The target is a CRM domain-containing protein from Archaea.

Target sequence: MIKRYGTDSALEPTLHIGKAGIEGVVEELKIQLKSRKLVKVRFLRTSFIEGDKKELMQKLADLSGSELVQTRGNTAVYSRKG

Starting antibody Fv, each chain numbered sequentially: VH: QVQLQESGPGLVKPSETLSLTCTVSGFTESEYEDHWVRQAPGKGLEWLGVISQSGSTKYNTPFTSRLTISVDTSKNQFSLKLSSVTAADTAVYYCARVDDDFFEHWGQGTLVTVSS VL: EIVLTQSPDFQSVTPKEKVTITCRASQSIDDNLHWYQQKPDQSPKLLIKHADELESGIPSRFSGSGSGTDFTLTINSLEAEDAATYYCQQEDKFPYTFGQGTKLEIK

This is the structural model for those sequences.
């Protein structure tokens, strides 16, 4: 289980979903997953205004061709397939 | 040091509009969201709504017809307007700002009394 | 909307004792549950985020646990300054909601 910054020295978020939404980070997530097994993404709360949190996190996995392997609060960890 | 300060009239007449502004200083993060929460005297906390930097909002269901939250990023301010108030809207109103780390930045709260 | 029900509503406790406050959600909220402390005439203060993550600057006698629907805030050796009202809050889905509060007093 990935813990938040400031209480553990676990995986740090390297991508944030802000006002541009998930579409704005799909390509960057794909790029990071070429060199990293796991990428942690942080979502702003307002990213969830029009939809379910878990569905949005899964949509990012689908669009990036990755696997959603963990969620905690407003963060999600993605793994490359294979 | 991050500070949030609520300002606005402390007394509002029934049927009129409650209007508050929150001014934020000392905040250095580039991404955030702004919230309003209230607490009626002797009661619990009630979330009112949130606004993003781009102006996207979400309001608590009972308030969707009466509540407007707005933002002025150039002044580092956000505002609340609640129309058609009654005595049930008497409360301490808090503003809060949230960044990537979990939020602990609250204003001190301002009591607004709805009375004739 | 998601209803959070705290227990107990009120508890009078002796210093140094262990205190447990519970929060039950009307549906699963995973770990999207936070705990706040509020003293009279003060704004709420964040204690625990994401069910079990202690906020910076909060004494280690505070801890949180749980996921899904059942959550617990524990104070493991109550201090006099811990007399306050405690709220759980969920941010799994809009609208965000708070529990009704648990007031702790010192005997």
């Amino acid at each position: 289980m990935i813990k938040r910054y400031g209480t553990d020295s676990a995986l740090e978020p390297t991508l944030h979903i802000g006002k541009a939404g998930i579409e704005g980070v799909v390509e960057e997530l794909k790029i990071q997953l070429k060199s990293r097994k796991l990428v942690k993404v942080r979502f702003l709360r307002t990213s969830f205004i029009e939809g379910d949190k878990k569905e949005l996190m899964q949509k990012l996995a689908d669009l990036s061709g990755s696997e959603l392997v963990q969620t905690r609060g407003n963060t999600a960890v993605y793994s490359r397939k294979g | 040091q991050v500070q949030l300060q609520e300002s606005g009239p402390g007394l509002v007449k029934p049927s009129e509009t409650l209007s508050l502004t929150c001014t934020v200083s000392g905040f250095t993060e580039s991404e955030y969201e702004d919230h309003w929460v209230r607490q009626a005297p002797g009661k619990g906390l009630e979330w009112l709504g949130v606004i993003s930097q781009s102006g996207s909002t979400k309001y608590n269901t009972p308030f969707t017809s009466r509540l407007t939250i707005s933002v002025d990023t150039s002044k580092n301010q956000f505002s609340l307007k609640l129309s058609s108030v009654t005595a049930a809207d008497t409360a301490v109103y808090y503003c809060a700002r949230v960044d990537d780390d979990f939020f602990e930045h609250w204003g001190q709260g301002t009591l607004v009394t709805v009375s004739s | 909307e998601i209803v959070l029900t705290q227990s107990p509503d009120f508890q009078s406790v002796t210093p140094k004792e262990k205190v447990t406050i519970t929060c039950r959600a009307s549906q699963s909220i995973d770990d999207n549950l936070h705990w706040y402390q509020q003293k009279p005439d003060q704004s709420p203060k964040l204690l625990i985020k994401h069910a079990d993550e202690l906020e910076s600057g909060i004494p280690s006698r505070f801890s949180g646990s749980g996921s899904g629907t059942d959550f617990t805030l524990t104070i493991n050796s109550l201090e006099a300054e811990d007399a306050a009202t405690y709220y759980c809050q969920q941010e799994d889905k809009f609208p965000y909601t708070f529990g009704q509060g648990t007031k702790l007093e010192i005997k």

Nothing here is measured in an assay: the structures and all effects on binding are a model's predictions.

## Mutant 1: light 91

Light E91→D ranks worse than the starting design, which remains the template. In CDR-L3, the glutamate forms a salt bridge with target R45 and hydrogen bonds to target N74 and, through its backbone, K53. Aspartate keeps the charge with less reach, which may matter in this setting, but the mutant has no reliable pose to inspect.

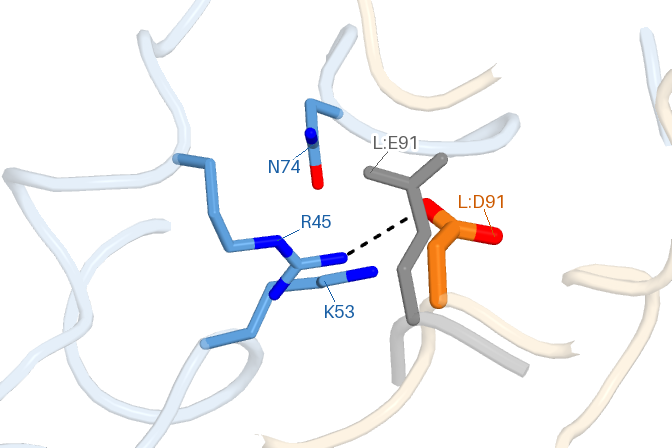
Light E91→D beside target R45, K53 and N74, with the old side chain gray, the new one orange and target residues blue. These views use one predicted model apiece and draw its polar contacts as dashes; some don't hold up in repeat predictions, and the text doesn't count them.

## Mutant 2: light 49 and 53

Light K49→R with light E53→H leaves the rank about level, and neither is kept. Framework position 49 makes no lasting target contact either way, and light 53 gives up only a glancing touch on target R72. The pose moves: heavy E31 engages target K19 and T46 while heavy E33 loses hydrogen bonds to the target backbone, perhaps an even trade.

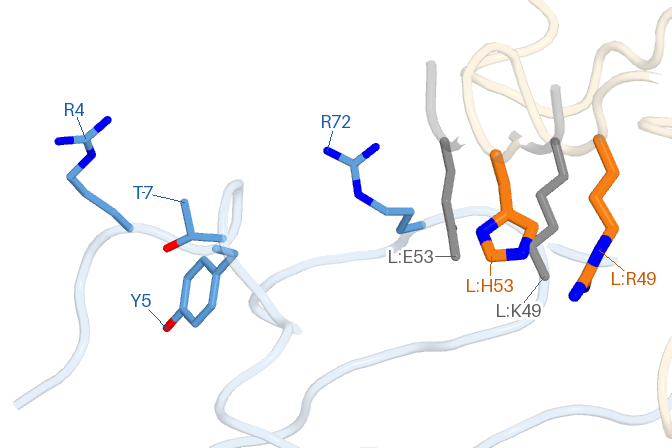
Light K49→R and E53→H with target R4, Y5, T7 and R72.

## Mutant 3: light 32 and 94

Together, light N32→E and light F94→Y rank worse, so the template stands. The asparagine hydrogen bonds to target K53, and the phenylalanine lies against target R45, F48 and I49. The mutant cannot be placed with confidence, and neither mutation can be singled out as the cause.

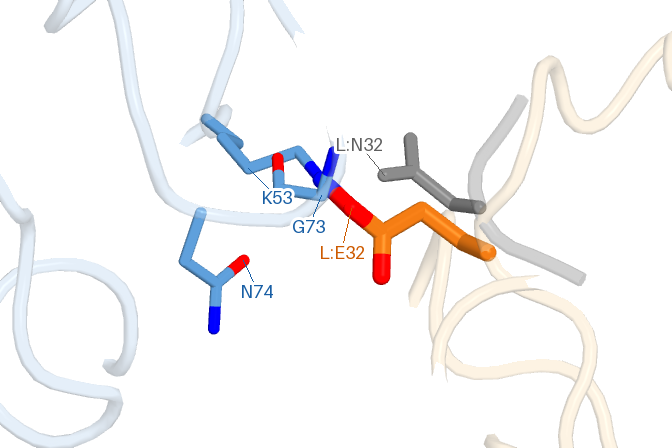
Light N32→E near target K53, G73 and N74.

## Mutant 4: heavy 103

Heavy F103→Y ranks about the same and is not carried forward. This CDR-H3 phenylalanine only grazes target R45, and tyrosine holds no stable contact, so its hydroxyl seems to find no partner. Elsewhere, heavy D100 meets target L44 while light F94 leaves target F48.

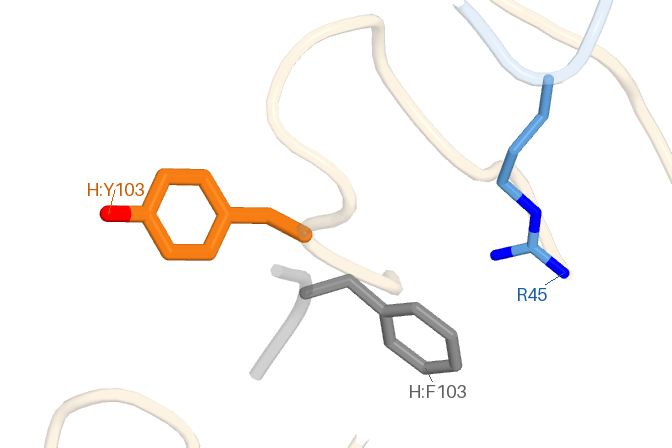
Heavy F103→Y and target R45.

## Mutant 5: light 31

With light D31→S, the rank is essentially unchanged, and the template stays. The CDR-L1 aspartate pairs with target R72 and hydrogen bonds to the backbone of target G73; serine does neither. In the shifted pose, heavy D101 gains a salt bridge to target R45 and contacts with G73 and N74, which may compensate.

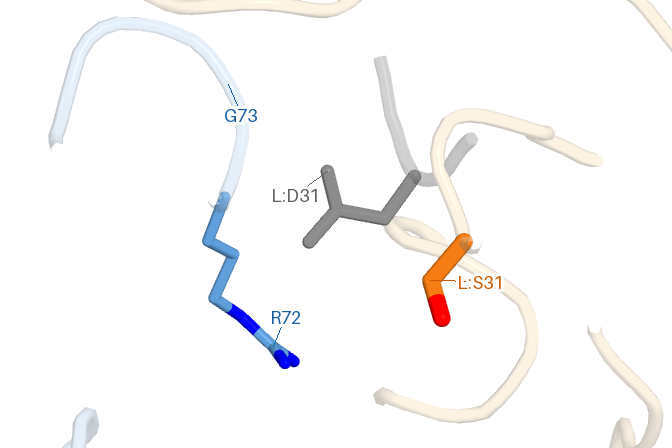
Light D31→S beside target R72 and G73.

## Mutant 6: light 31 and 92

The pair light D31→I and light D92→K ranks worse and is dropped. No dependable pose emerges. Serine at light 31 is tolerated, so losing the bridge to target R72 is probably not the whole reason. Isoleucine may fit poorly, or lysine may be repelled by target K53, which light D92 brushes in the template.

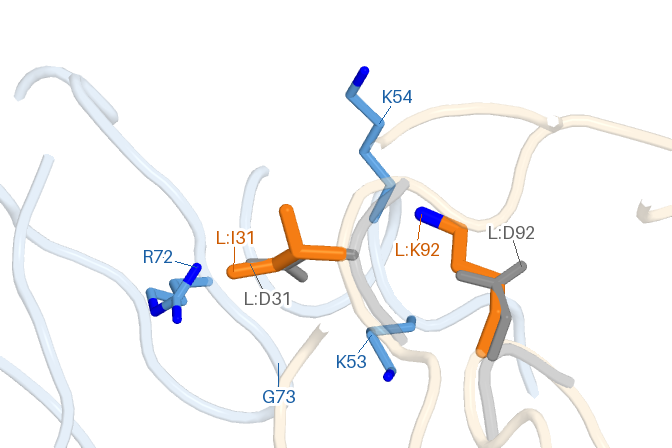
Light D31→I and D92→K laid onto the template's pose, with target K53, K54, R72 and G73.

## Mutant 7: heavy 33 and light 32

Heavy E33→F plus light N32→R ranks worse, leaving the template in place. Heavy E33 forms a salt bridge with target R45 and hydrogen bonds to the backbone of R45 and T46, which phenylalanine cannot reproduce. Arginine would bring a positive charge near target K53, the partner of light N32. Either could hurt, but the mutant's placement is too uncertain to tell.

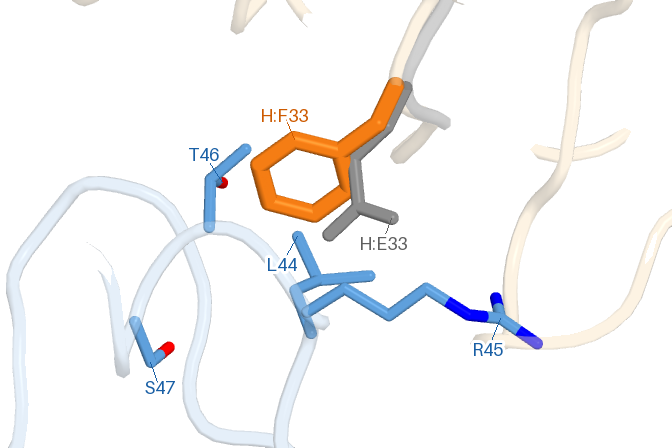
Heavy E33→F overlaid on the template's pose, with target L44, R45, T46 and S47.

## Mutant 8: heavy 52

Heavy S52→E ranks worse and is set aside. The small CDR-H2 serine rests against target T46. A longer, charged side chain may be hard to accommodate there, although the model settles on no pose that could confirm this.

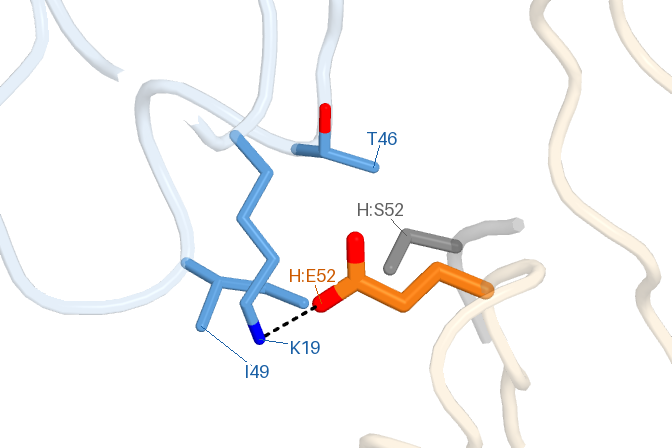
Heavy S52→E near target K19, T46 and I49.

## Mutant 9: heavy 58 and light 94

Heavy K58→R with light F94→Y ranks far better and becomes the template. Where lysine simply leans on target I49, arginine hydrogen bonds to that residue's backbone. Tyrosine keeps the ring contact with target F48, gives up those with R45 and I49, and adds a hydrogen bond to the F48 backbone. The pose also shifts, bringing heavy E31 onto target K19 and T46 and breaking the bridge from heavy E33 to target R45.

Gripping the backbone of this target helix plausibly explains the gain, but neither mutation is isolated. The same tyrosine is present in mutant 3, which ranks worse, so the accompanying mutation matters.

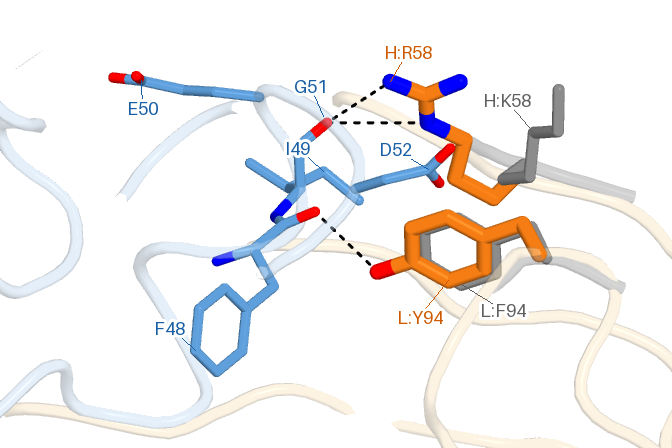
Heavy K58→R and light F94→Y with target F48 through D52, the old binder laid onto the new pose.

## Mutant 10: heavy 31

Heavy E31→W ranks far worse, and the template keeps its glutamate. That CDR-H1 residue fits against target G18, K19 and L44, hydrogen bonding to T46 and the K19 backbone. A bulky indole may not fit this spot, though the mutant yields no trustworthy pose.

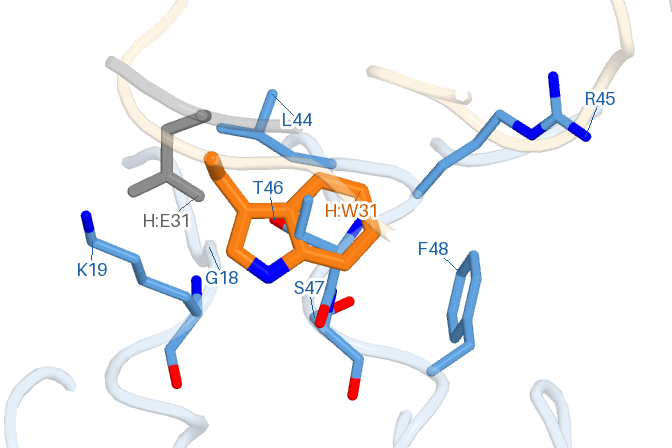
Heavy E31→W placed on the template's pose, near target G18, K19, L44 and T46.

## Mutant 11: heavy 102

Heavy F102→D ranks better and is carried forward. The CDR-H3 phenylalanine only lies against target R45. Aspartate retains that contact, hydrogen bonds to the R45 backbone and forms a salt bridge with target R42, taking over from heavy D101. An acid appears to suit this arginine-rich patch better than a nonpolar ring.

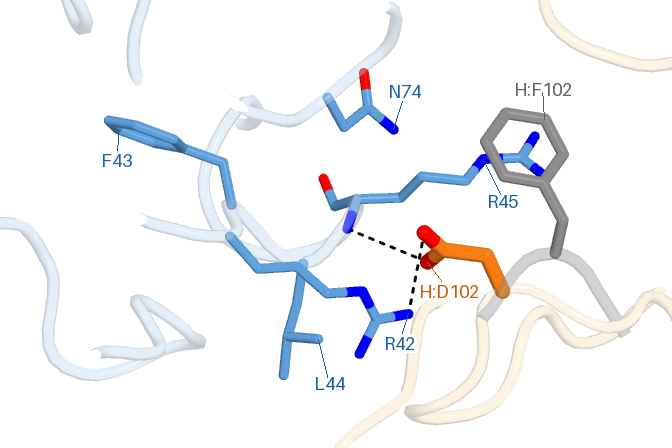
Heavy F102→D among target R42, F43, L44, R45 and N74.

## Mutant 12: heavy 52

The rank worsens with heavy S52→Q, so serine stays. Glutamine preserves the contact serine now makes with target I49 and adds a hydrogen bond to the backbone of target T46. However, heavy D102 loses its bond to the target R45 backbone. As with glutamate, the extra length may disturb the surrounding fit.

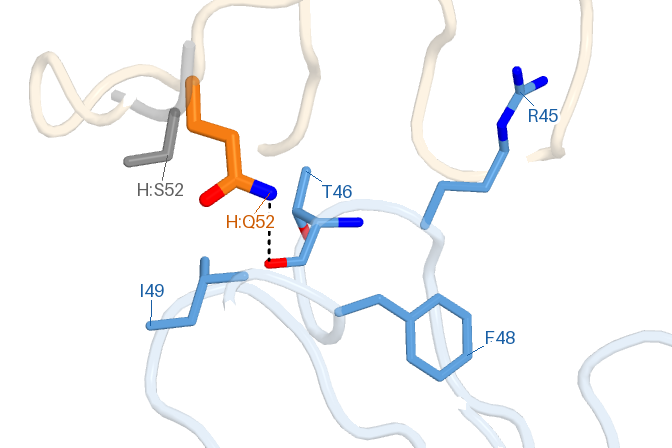
Heavy S52→Q with target R45, T46, F48 and I49.

## Mutant 13: light 91

Light E91→D, made on the current template, ranks better and is kept. Glutamate bridges to target R45 and meets target K53 through its own backbone, whereas aspartate forms a salt bridge with K53. Nearby, light K93 and Y94 gain contacts with target D52.

The identical mutation ranks worse in mutant 1. Since then the pose has moved and heavy D102 has added an acid near target R45, which may free light 91 to change partners.

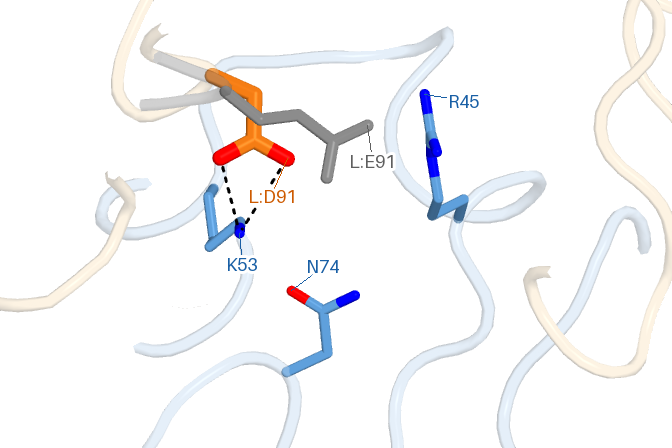
Light E91→D with target R45, K53 and N74.

## Mutant 14: heavy 33 and 98

Combining heavy E33→V and heavy V98→W gives a better rank and a new template. Heavy E33 by now touches target R45 without a salt bridge, and valine sits against target T46 instead. At heavy 98, tryptophan keeps the contact with target R45, offering a broad aromatic face of the kind arginine often favors. Improved packing may outweigh the lost bridge from heavy D102 to target R42, but each mutation's share is unknown.

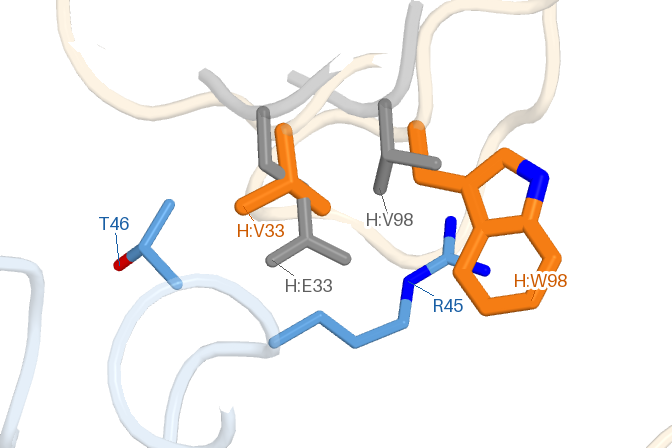
Heavy E33→V and V98→W beside target R45 and T46.

## Mutant 15: heavy 52 and 53

Heavy S52→F with heavy Q53→D ranks worse, and both are discarded. Phenylalanine spreads from target I49 onto T46 and F48, and aspartate turns a faint contact with target K19 into a salt bridge. Across the interface, though, light D92 loses its backbone bond to target K53, and light Y94 loses contacts with target F48 and D52. Bulk at heavy 52 may again be responsible, though the aspartate could contribute.

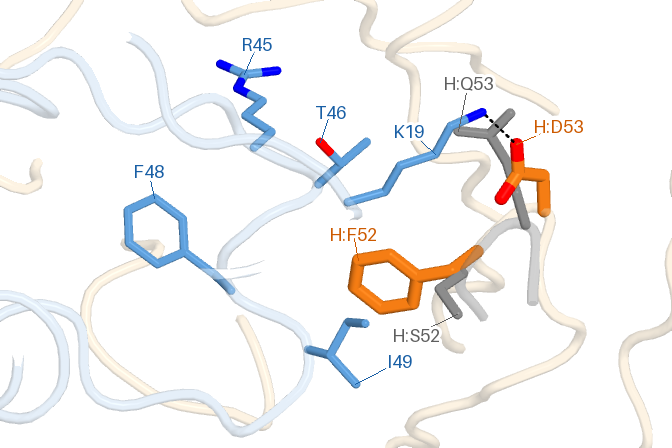
Heavy S52→F and Q53→D near target K19, T46, F48 and I49.

## Mutant 16: heavy 58

Heavy R58→L ranks worse, so the template retains arginine. Its hydrogen bonds to the backbone of target I49 and E50 give way to a nonpolar contact with I49. Leucine has no side-chain donor, which suggests that this position is valued for its backbone bonds more than for packing.

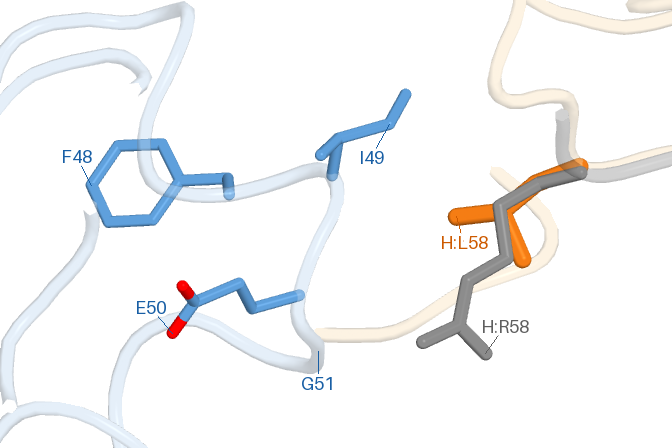
Heavy R58→L alongside target F48, I49, E50 and G51.

## Mutant 17: heavy 31

Heavy E31→G makes little difference to the rank and is not adopted. The contacts with target G18, K19 and L44 disappear, and glycine just skims T46. Heavy D100 gains hydrogen bonds to target T46 and the R45 backbone, possibly making up the loss. Read with mutant 10, this suggests that avoiding bulk matters more here than keeping the glutamate.

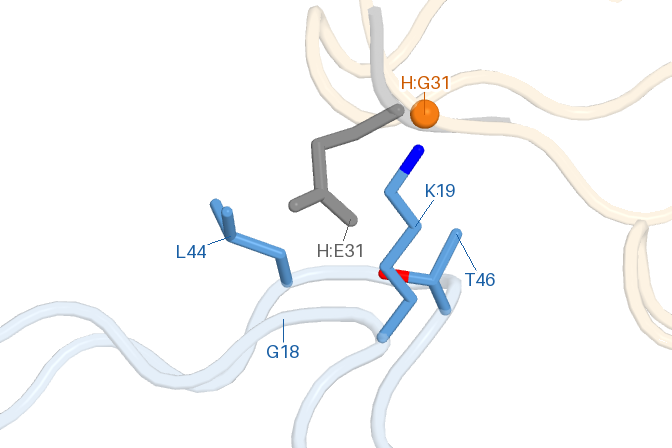
Heavy E31→G with target G18, K19, L44 and T46.

## Mutant 18: heavy 58 and 102

Heavy R58→F together with heavy D102→Y ranks far worse, and the template is unchanged. Phenylalanine loses the backbone bonds to target I49 and E50 and finds no lasting replacement. Heavy 102 exchanges a marginal contact with target R42 for equally marginal ones with R45 and N74, and light Y94 loses its bond to the target F48 backbone. Mutants 11 and 16 suggest that both mutations could contribute.

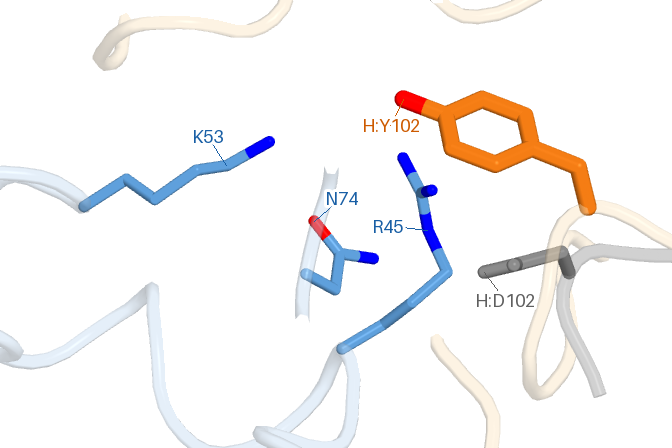
Heavy D102→Y near target R45, K53 and N74.

## The best design

Mutant 14 is the best overall, ranking far better than the start with a confidently predicted interface. It carries heavy E33→V, K58→R, V98→W and F102→D, and light E91→D and F94→Y.

Final sequence: VH: QVQLQESGPGLVKPSETLSLTCTVSGFTESEYVDHWVRQAPGKGLEWLGVISQSGSTRYNTPFTSRLTISVDTSKNQFSLKLSSVTAADTAVYYCARWDDDDFEHWGQGTLVTVSS VL: EIVLTQSPDFQSVTPKEKVTITCRASQSIDDNLHWYQQKPDQSPKLLIKHADELESGIPSRFSGSGSGTDFTLTINSLEAEDAATYYCQQDDKYPYTFGQGTKLEIK

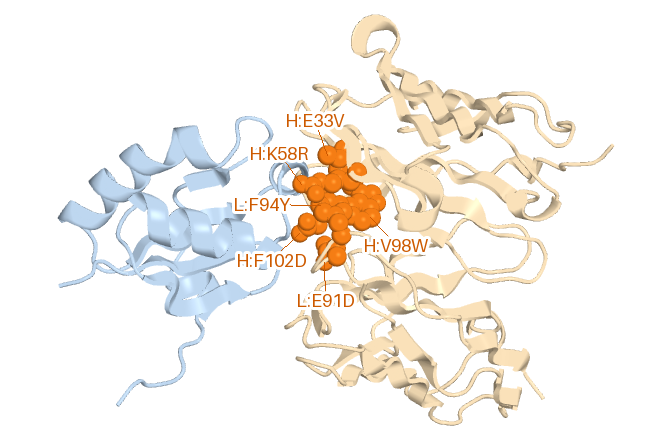
The whole final complex, with the target pale blue, the binder pale orange and side chains that differ from the start as orange spheres.

## What this target wants

The predictions favor hydrogen-bond donors aimed at the target backbone from F48 to E50: arginine at heavy 58 and, introduced with it, tyrosine at light 94. At target R45 and T46, they favor the packing of heavy W98 and V33, tested only as a pair.

They also favor acids facing the target's basic residues. Light D91 pairs with target K53, light D30 and D92 with target K54, light D52 and E53 with target R72, heavy D101 with target R42, and heavy E104 with target R45, though most are never varied alone. Aspartate is also preferred to phenylalanine at heavy 102, even though its direct contacts fade in the final model.

The predictions disfavor enlarging heavy S52, placing tryptophan at heavy 31, and making heavy 58 hydrophobic. Positive charges near target K53 also look unfavorable, on evidence from double mutants only. A new local contact can come at the cost of others across the interface, and a mutation that ranks worse on one template can rank better on another.